# A nanobody against a DUF302 domain-containing protein

The target was a DUF302 domain-containing protein from a Dehalococcoidia bacterium. Its binding site was a mostly helical surface, where small nonpolar side chains lay between charged ones.

Target sequence: MSSSPVLQFRIDLPFAAAEEAVRAALAVEGFGILTEVNVAAVFKSRLGLDTPPQKLLGACNPDLAHASLEAEPSVGAFLPCGVALREGEAPGQTLVALQNPALLAGMFSTPGLETPSLDATTRLTRALSSIGSPV

Starting nanobody (VHH): QVQLQESGGGLVQAGGSLRLSCAASGSVSSIKLLGWYRQAPGKQRELVAVILDDRTGYADSVKGRFTISRDNAKNTVYLQMDSLRPEDTAVYYCNAISRLRRLSSYWGQGTQVTVSS

Structure prediction before any mutation:
């Protein structure tokens, strides 16, 4: 198991195209996007700051979410699975950070949470590996 | 380079069906993901369906009504659209995500689907 709280990937696509690819890759693994925050827009509107593109997505696989919440209702504080996209340092590059469900499950030590969390980690890793490289 | 050619759009009454086709040519062996997107007037382009190998994914709004499939012999991906509704009216685009040396995203020209009530 990874000990990192996040799983990180590099996608060699510009931000908008990378987001489209991420959404598609997650969809083939059964993850839909339930929530979205345009961070650059929020910083501009609330703080007057111009920042590079950054978006926070909440990804949900309903079967895994249901199993997790049945096992440990308080895990809902960490759902939906966080997927953070930001502009990379090189042109045409986007960075993606995924919540690490297996690590989070370990924090609860709840019987029944480990299996759906490992499954989520496997699917999220497979999705992002199909369009990017771990960093 | 990958080229994508869509066909099969048109006008159909609500409750009807259409089948969209997207023929891929060029460096087709490098394609990782194939999908259908749609864009209605005044809205952002949205994912409709995607296929990677034998795995498929769908937008919630089309689950149970639309089916994506692939014919590898013809390098063609299909979108079977059943039980069409007026809100399915949009330009439908084929997309391919290809990885040869670099990851690249390719789009077709789009095909109009209009569902009358």
């Amino acid at each position: 198991m990874s000990s990192s709280p996040v799983l990180q990937f590099r996608i060699d696509l510009p931000f908008a195209a990378a987001e489209e690819a991420v959404r598609a890759a997650l969809a083939v693994e059964g993850f839909g996007i339930l929530t979205e925050v345009n961070v650059a827009a929020v910083f501009k509107s609330r703080l007057g700051l111009d920042t590079p593109p950054q978006k926070l997505l909440g990804a949900c696989n309903p079967d895994l979410a249901h199993a997790s919440l049945e096992a440990e209702p308080s895990v809902g504080a960490f759902l939906p699975c966080g997927v953070a996209l930001r502009e990379g340092e090189a042109p045409g590059q986007t960075l993606v950070a995924l919540q690490n469900p297996a690590l989070l499950a370990g924090m609860f030590s709840t019987p029944g949470l480990e299996t759906p969390s490992l499954d989520a980690t496997t699917r999220l890793t497979r999705a992002l590996s199909s369009i990017g490289s771990p960093v | 380079q990958v080229q994508l050619q869509e066909s099969g759009g048109g006008l159909v009454q609500a409750g009807g069906s259409l089948r969209l086709s997207c023929a891929a040519s060029g460096s087709v062996s490098s394609i990782k993901l194939l999908g259908w997107y749609r864009q209605a007037p005044g809205k952002q382009r949205e994912l409709v369906a995607v296929i990677l190998d034998d795995r498929t994914g769908y937008a919630d709004s089309v689950k149970g009504r639309f089916t994506i499939s692939r014919d590898n012999a013809k390098n063609t991906v299909y979108l079977q659209m059943d039980s069409l509704r007026p809100e399915d009216t949009a330009v439908y685009y084929c997309n391919a995500i290809s990885r040869l040396r670099r990851l690249s995203s390719y789009w077709g020209q789009g095909t109009q689907v209009t569902v009358s009530s």

None of these binders was made or tested, and all structures and binding effects were predicted. Numbering is sequential along each chain, with no antibody scheme applied.

At the start, binder Leu47, Val50 and Leu52 covered a patch formed by target Ala24 and Val28. Salt bridges flanked it, joining binder Arg45 to target Glu20 and binder Arg55 to target Glu29, while CDR3 Leu103 lay against target Leu13 and Ile131. Each design was built from the best one so far, called the template, and compared with it.

## CDR2 around target Val28 and Glu29

G57S sharply reduced predicted binding. Binder Gly57 had grazed target Ala27 and Val28, and with serine the nanobody could not be placed reliably. Glycine has no side chain, so it may have allowed a close approach to the helix or a backbone shape that other residues resist.

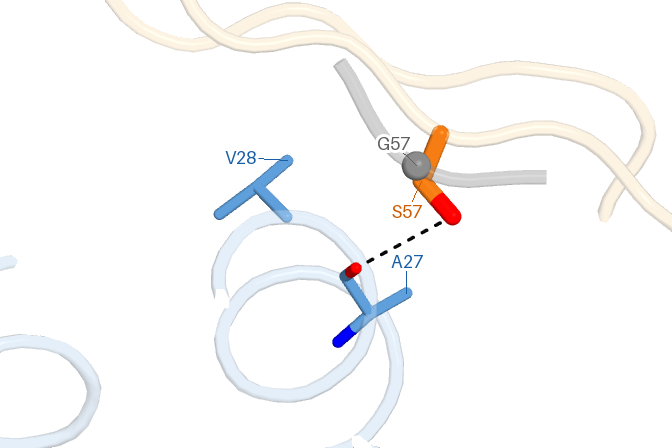
G57S is shown near target Ala27 and Val28, with the old residue gray, the new one orange and the target's residues blue. The close-ups each come from a single predicted structure, whose polar contacts are dashed; the description keeps to bonds found in a majority of the models.

With R55Q, computed binding went far down. Binder Arg55 had paired with target Glu29, despite lying near the positive target Arg126, and the glutamine design had no dependable binding mode. A shorter, neutral amide cannot form a salt bridge, which suggested that the attraction had outweighed the nearby repulsion.

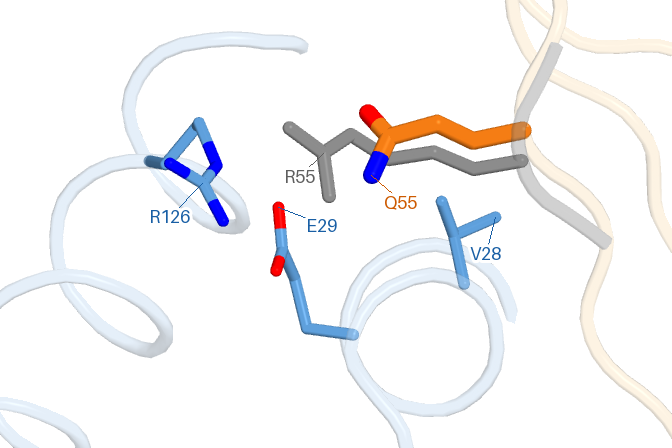
R55Q is shown with target Val28, Glu29 and Arg126.

L52Y was predicted to weaken binding. Binder Leu52 had rested on target Val28, and tyrosine kept that contact while also reaching target Ser130. The added contact did not explain the loss, though a rigid ring may have fitted less comfortably than a flexible chain.

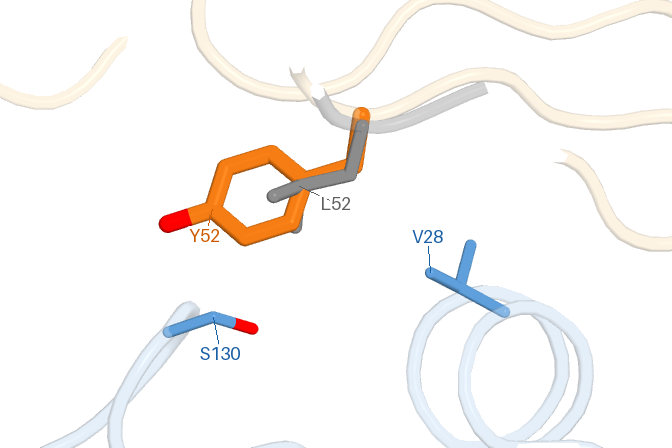
L52Y is shown with target Val28 and Ser130.

## The helix face and its borders

S105T improved predicted binding and was carried forward. In CDR3, Ser105 had only brushed target Leu13, whereas threonine brushed both Leu13 and Ala17. Its extra methyl group plausibly suited these nonpolar neighbors, although the contacts remained light.

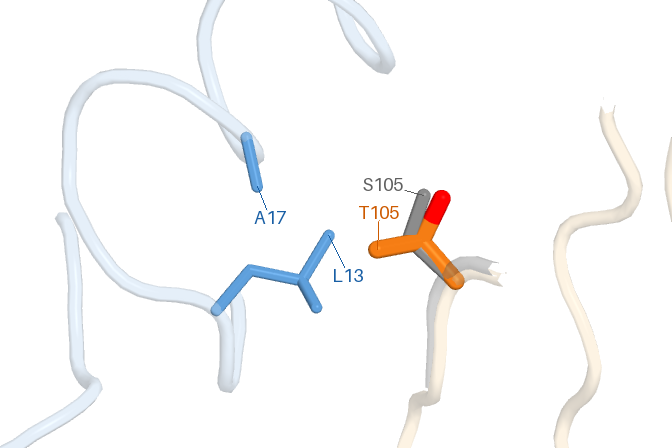
S105T is shown with target Leu13 and Ala17.

V50F greatly underperformed the new template in silico. CDR2 Val50 had sat against target Ala24 and Val28, and phenylalanine left no convincing arrangement of the complex. The ring was probably too large for a space that valine already filled.

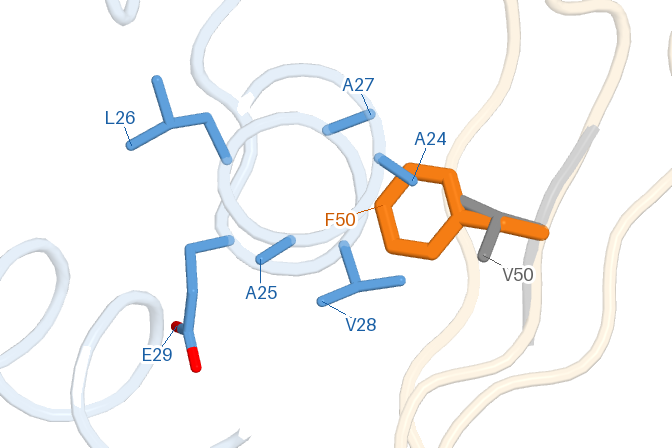
V50F, laid onto the template's pose, is shown with target Ala24 through Glu29.

R99S left predicted binding essentially unchanged and was not kept. CDR3 Arg99 had hydrogen-bonded to target Ser133 and to the backbone of target Ser129, Ser130 and Gly132, while serine made no lasting contact. Binder Lys32 gained a hydrogen bond to the target Ser130 backbone, and binder Leu33 lost contact with target Ala24. The lysine may have compensated, or the arginine's bonds may have been worth little in competition with water.

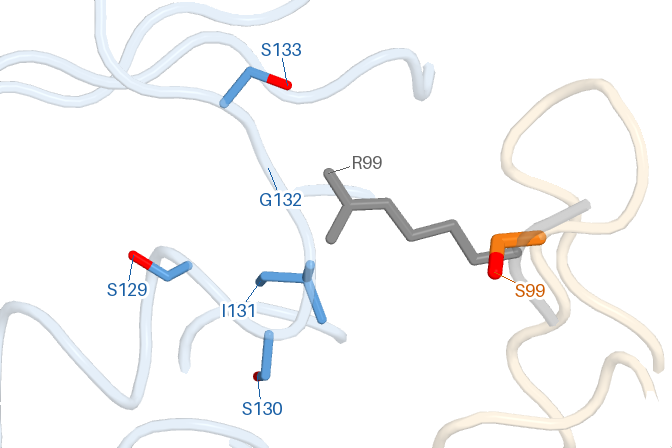
R99S is shown with target Ser129 through Ser133.

Computed binding went up with L33M, which joined S105T in the template. In CDR1, both leucine and methionine lay against target Ala24, so the contacts alone did not explain the gain. Methionine's unbranched, flexible chain may have settled more easily over the helix.

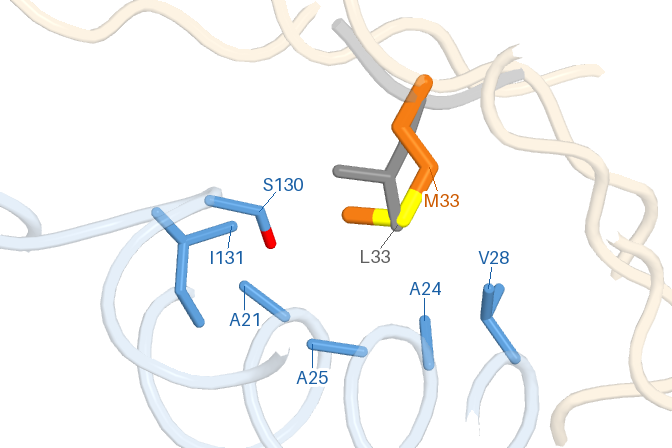
L33M is shown with target Ala21, Ala24, Ala25, Val28, Ser130 and Ile131.

T56L made little difference to predicted binding, and the template stood. CDR2 Thr56 had skimmed target Ala27 and Val28, and leucine skimmed only Val28. Binder Leu52 gained contact with target Ala25 and Ser130, while binder Val50 parted from target Val28. Position 56 seemed too peripheral for extra nonpolar surface to pay off.

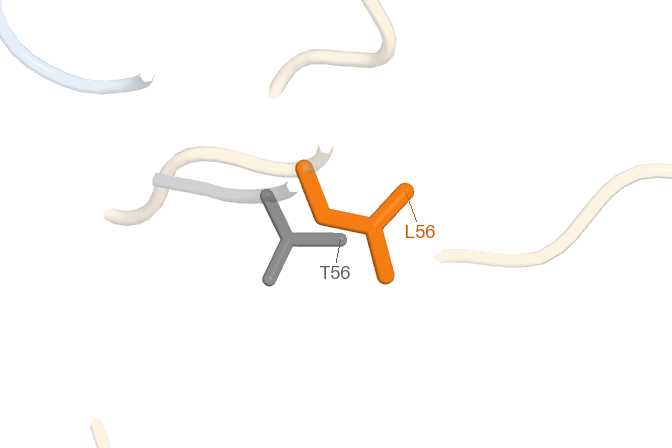
T56L is shown with no target residue close enough to be drawn.

## The nonpolar surface from target Leu13 to Val28

L103F was predicted to diminish binding. In CDR3, phenylalanine met the same target residues as leucine had, Leu13 and Ile131. Across the interface, binder Leu52 reached target Ser130 and binder Val50 lost target Val28. The larger ring may have nudged the nanobody out of position without finding new partners of its own.

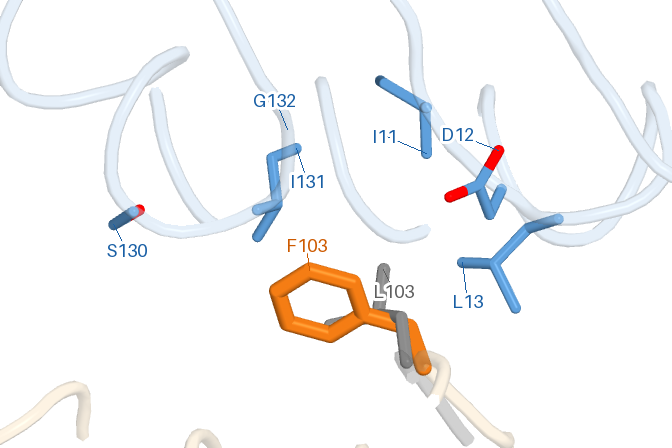
L103F is shown with target Ile11 through Leu13 and Ser130 through Gly132.

M33F reduced predicted binding. Where binder Met33 had contacted target Ala24, phenylalanine also reached Ala25, Val28, Ser130 and Ile131. However, binder Leu47 came away from target Ala24, and binder Arg55 from target Val28. The ring apparently made its contacts at its neighbors' expense, a reason to judge any substitution by the whole interface.

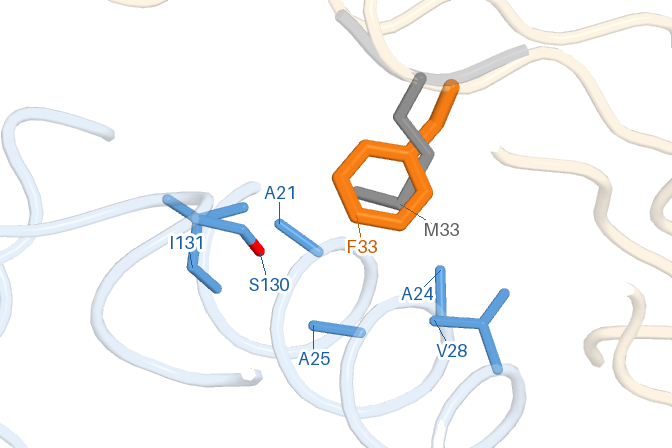
M33F is shown with target Ala21, Ala24, Ala25, Val28, Ser130 and Ile131.

V50I underperformed the template in silico. Binder Val50 had spanned target Ala24 and Val28, but isoleucine retained only Ala24. The lost contact was unlikely to be the whole cause, since T56L had shed it without penalty. Isoleucine keeps valine's branching next to the backbone and adds one carbon, which may have been enough to crowd the site.

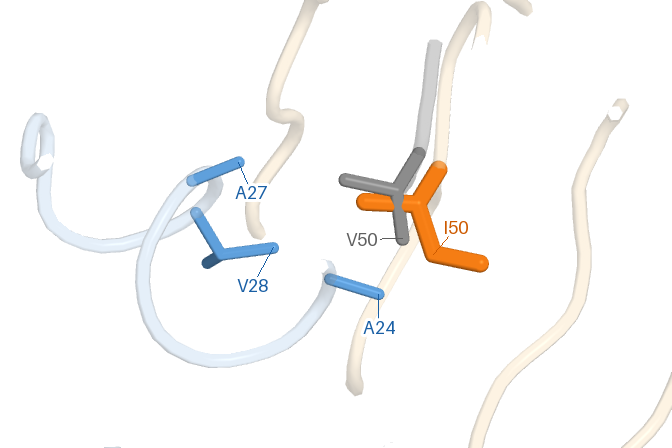
V50I is shown with target Ala24, Ala27 and Val28.

Computed binding fell steeply with V50W. The fit of binder Val50 against target Ala24 and Val28 gave way to a complex that could not be modelled with confidence. As with phenylalanine, the likely problem was a bulky ring facing a helix with no pocket to receive it.

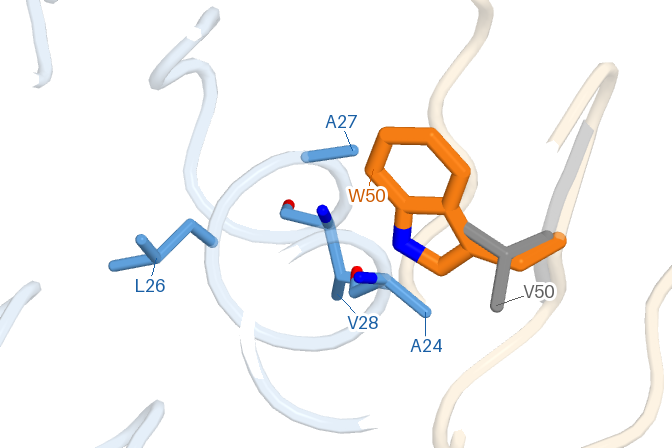
V50W, laid onto the template's pose, is shown with target Ala24, Leu26, Ala27 and Val28.

V50L was predicted to weaken binding severely. Replacing the binder's valine over target Ala24 and Val28 again left the nanobody's placement uncertain. Leucine is the same size as isoleucine but branches one carbon farther out, so its larger penalty suggested that shape mattered here as well as volume.

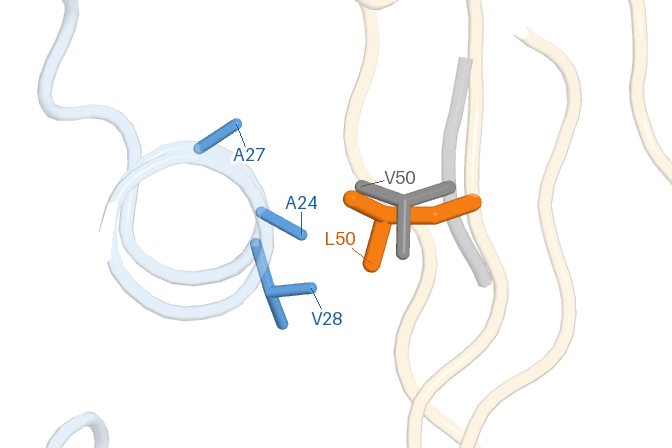
V50L is shown with target Ala24, Ala27 and Val28.

G57W greatly diminished predicted binding. Tryptophan pressed against target Ala27 and Val28, which binder Gly57 had only grazed, and binder Leu52 reached target Ser130. Yet binder Val50 lost target Ala24, and framework Trp107 lost target Glu20. The ring may have acted as a wedge, consistent with the serine design's suggestion that there was little room here.

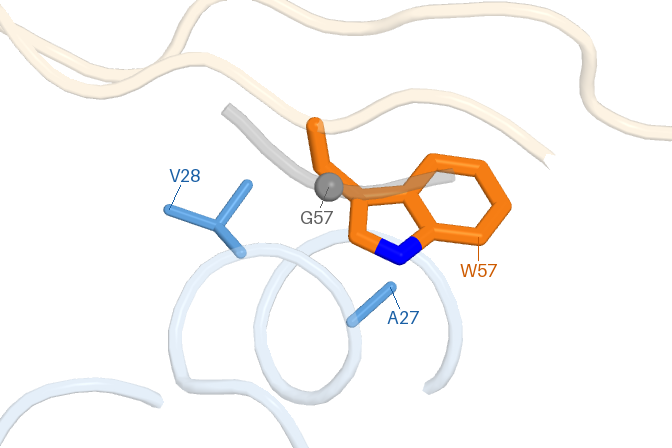
G57W is shown with target Ala27 and Val28.

## Target Ile131 and the polar rim

I97L was predicted to boost binding, and this design became the template. CDR3 Ile97 had rested on target Ala21, whereas leucine engaged target Leu13 and Ile131. Binder Met33 picked up target Ala21, and binder Leu103 gave up target Ile131. Moving a branch point without adding bulk seemed to let these side chains share the nonpolar surface more comfortably.

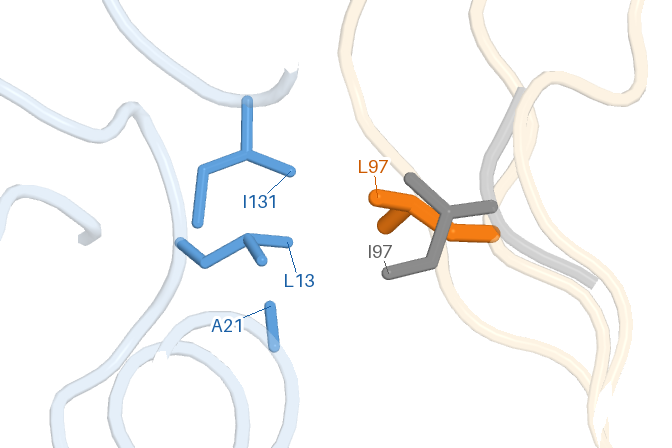
I97L is shown with target Leu13, Ala21 and Ile131.

With R55Y, predicted binding was strongly reduced. Binder Arg55 had lain along target Val28 and formed its salt bridge to Glu29, near Arg126, and tyrosine produced no reliable complex. Neither a neutral amide nor an aromatic ring could stand in for arginine, which pointed to the positive charge as the important feature.

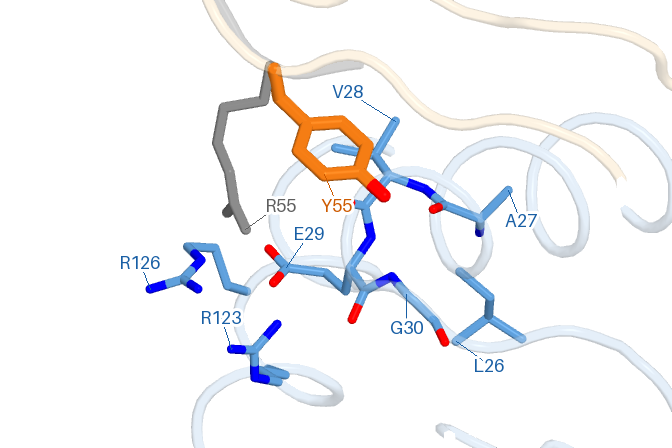
R55Y, laid onto the template's pose, is shown with target Leu26 through Gly30, Arg123 and Arg126.

K32T performed about as well as the template in silico and was not adopted. CDR1 Lys32 had been in faint contact with target Ser130, threonine found no steady partner, and binder Met33 slipped off target Ala21. The lysine appeared to contribute little in this template.

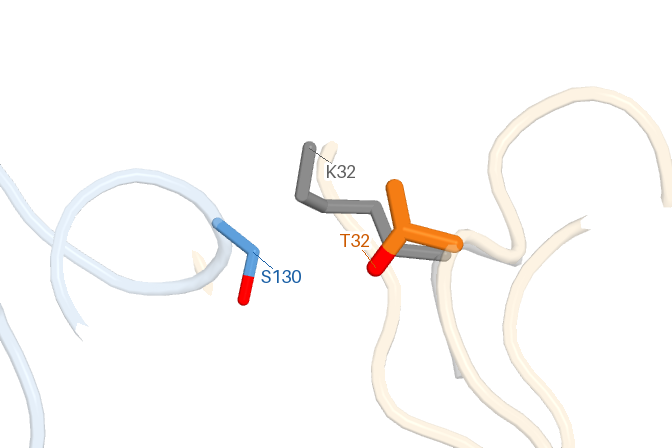
K32T is shown with target Ser130.

Predicted binding was roughly unchanged by L52R, so leucine stayed. Arginine preserved binder Leu52's contact with target Val28, leaned on and hydrogen-bonded to target Ser130, and formed a salt bridge with target Glu29. It also approached the positive target Arg126, and binder Met33 lost target Ala21. Repulsion and the cost of stripping water from a charge may have cancelled the new attractions.

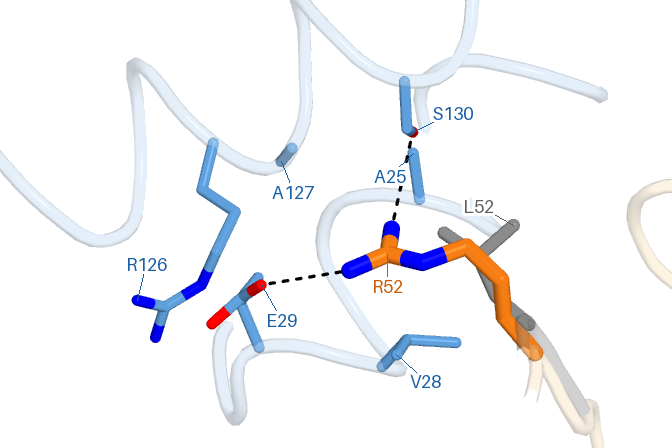
L52R is shown with target Ala25, Val28, Glu29, Arg126, Ala127 and Ser130.

## The whole interface

The best design was L33M+I97L+S105T. It far outperformed the starting nanobody in silico, and its interface was predicted with confidence.

Final sequence: QVQLQESGGGLVQAGGSLRLSCAASGSVSSIKMLGWYRQAPGKQRELVAVILDDRTGYADSVKGRFTISRDNAKNTVYLQMDSLRPEDTAVYYCNALSRLRRLSTYWGQGTQVTVSS

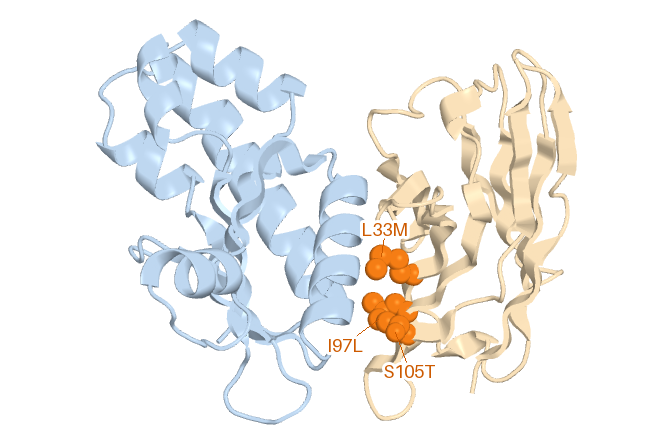
The final complex is shown with the target pale blue, the binder pale orange and the side chains of L33M+I97L+S105T as orange spheres.

Against this target, the predictions favored closely fitting nonpolar side chains of modest size, flanked by salt bridges. Binder Met33, Leu47, Val50 and Leu52 covered the helix face at target Ala21, Ala24 and Val28, with a flexible chain preferred at position 33 and compact valine at 50. Binder Leu97, Leu103 and the small, branched Thr105 gathered around target Leu13, and Leu97 also reached target Ile131. Binder Arg55 supplied the positive partner for target Glu29. Framework Arg45 and Trp107 met target Glu20, although they, like Leu47, were never varied.

The predictions disfavored enlarging binder Val50, giving Gly57 a side chain, removing the charge at 55, or putting aromatic rings at 33, 52 or 103. The substitutions tried at binder positions 32, 56 and 99 were tolerated without benefit, as was arginine at 52. Overall, computed binding improved through small adjustments of side-chain shape, and added contacts alone were a poor guide.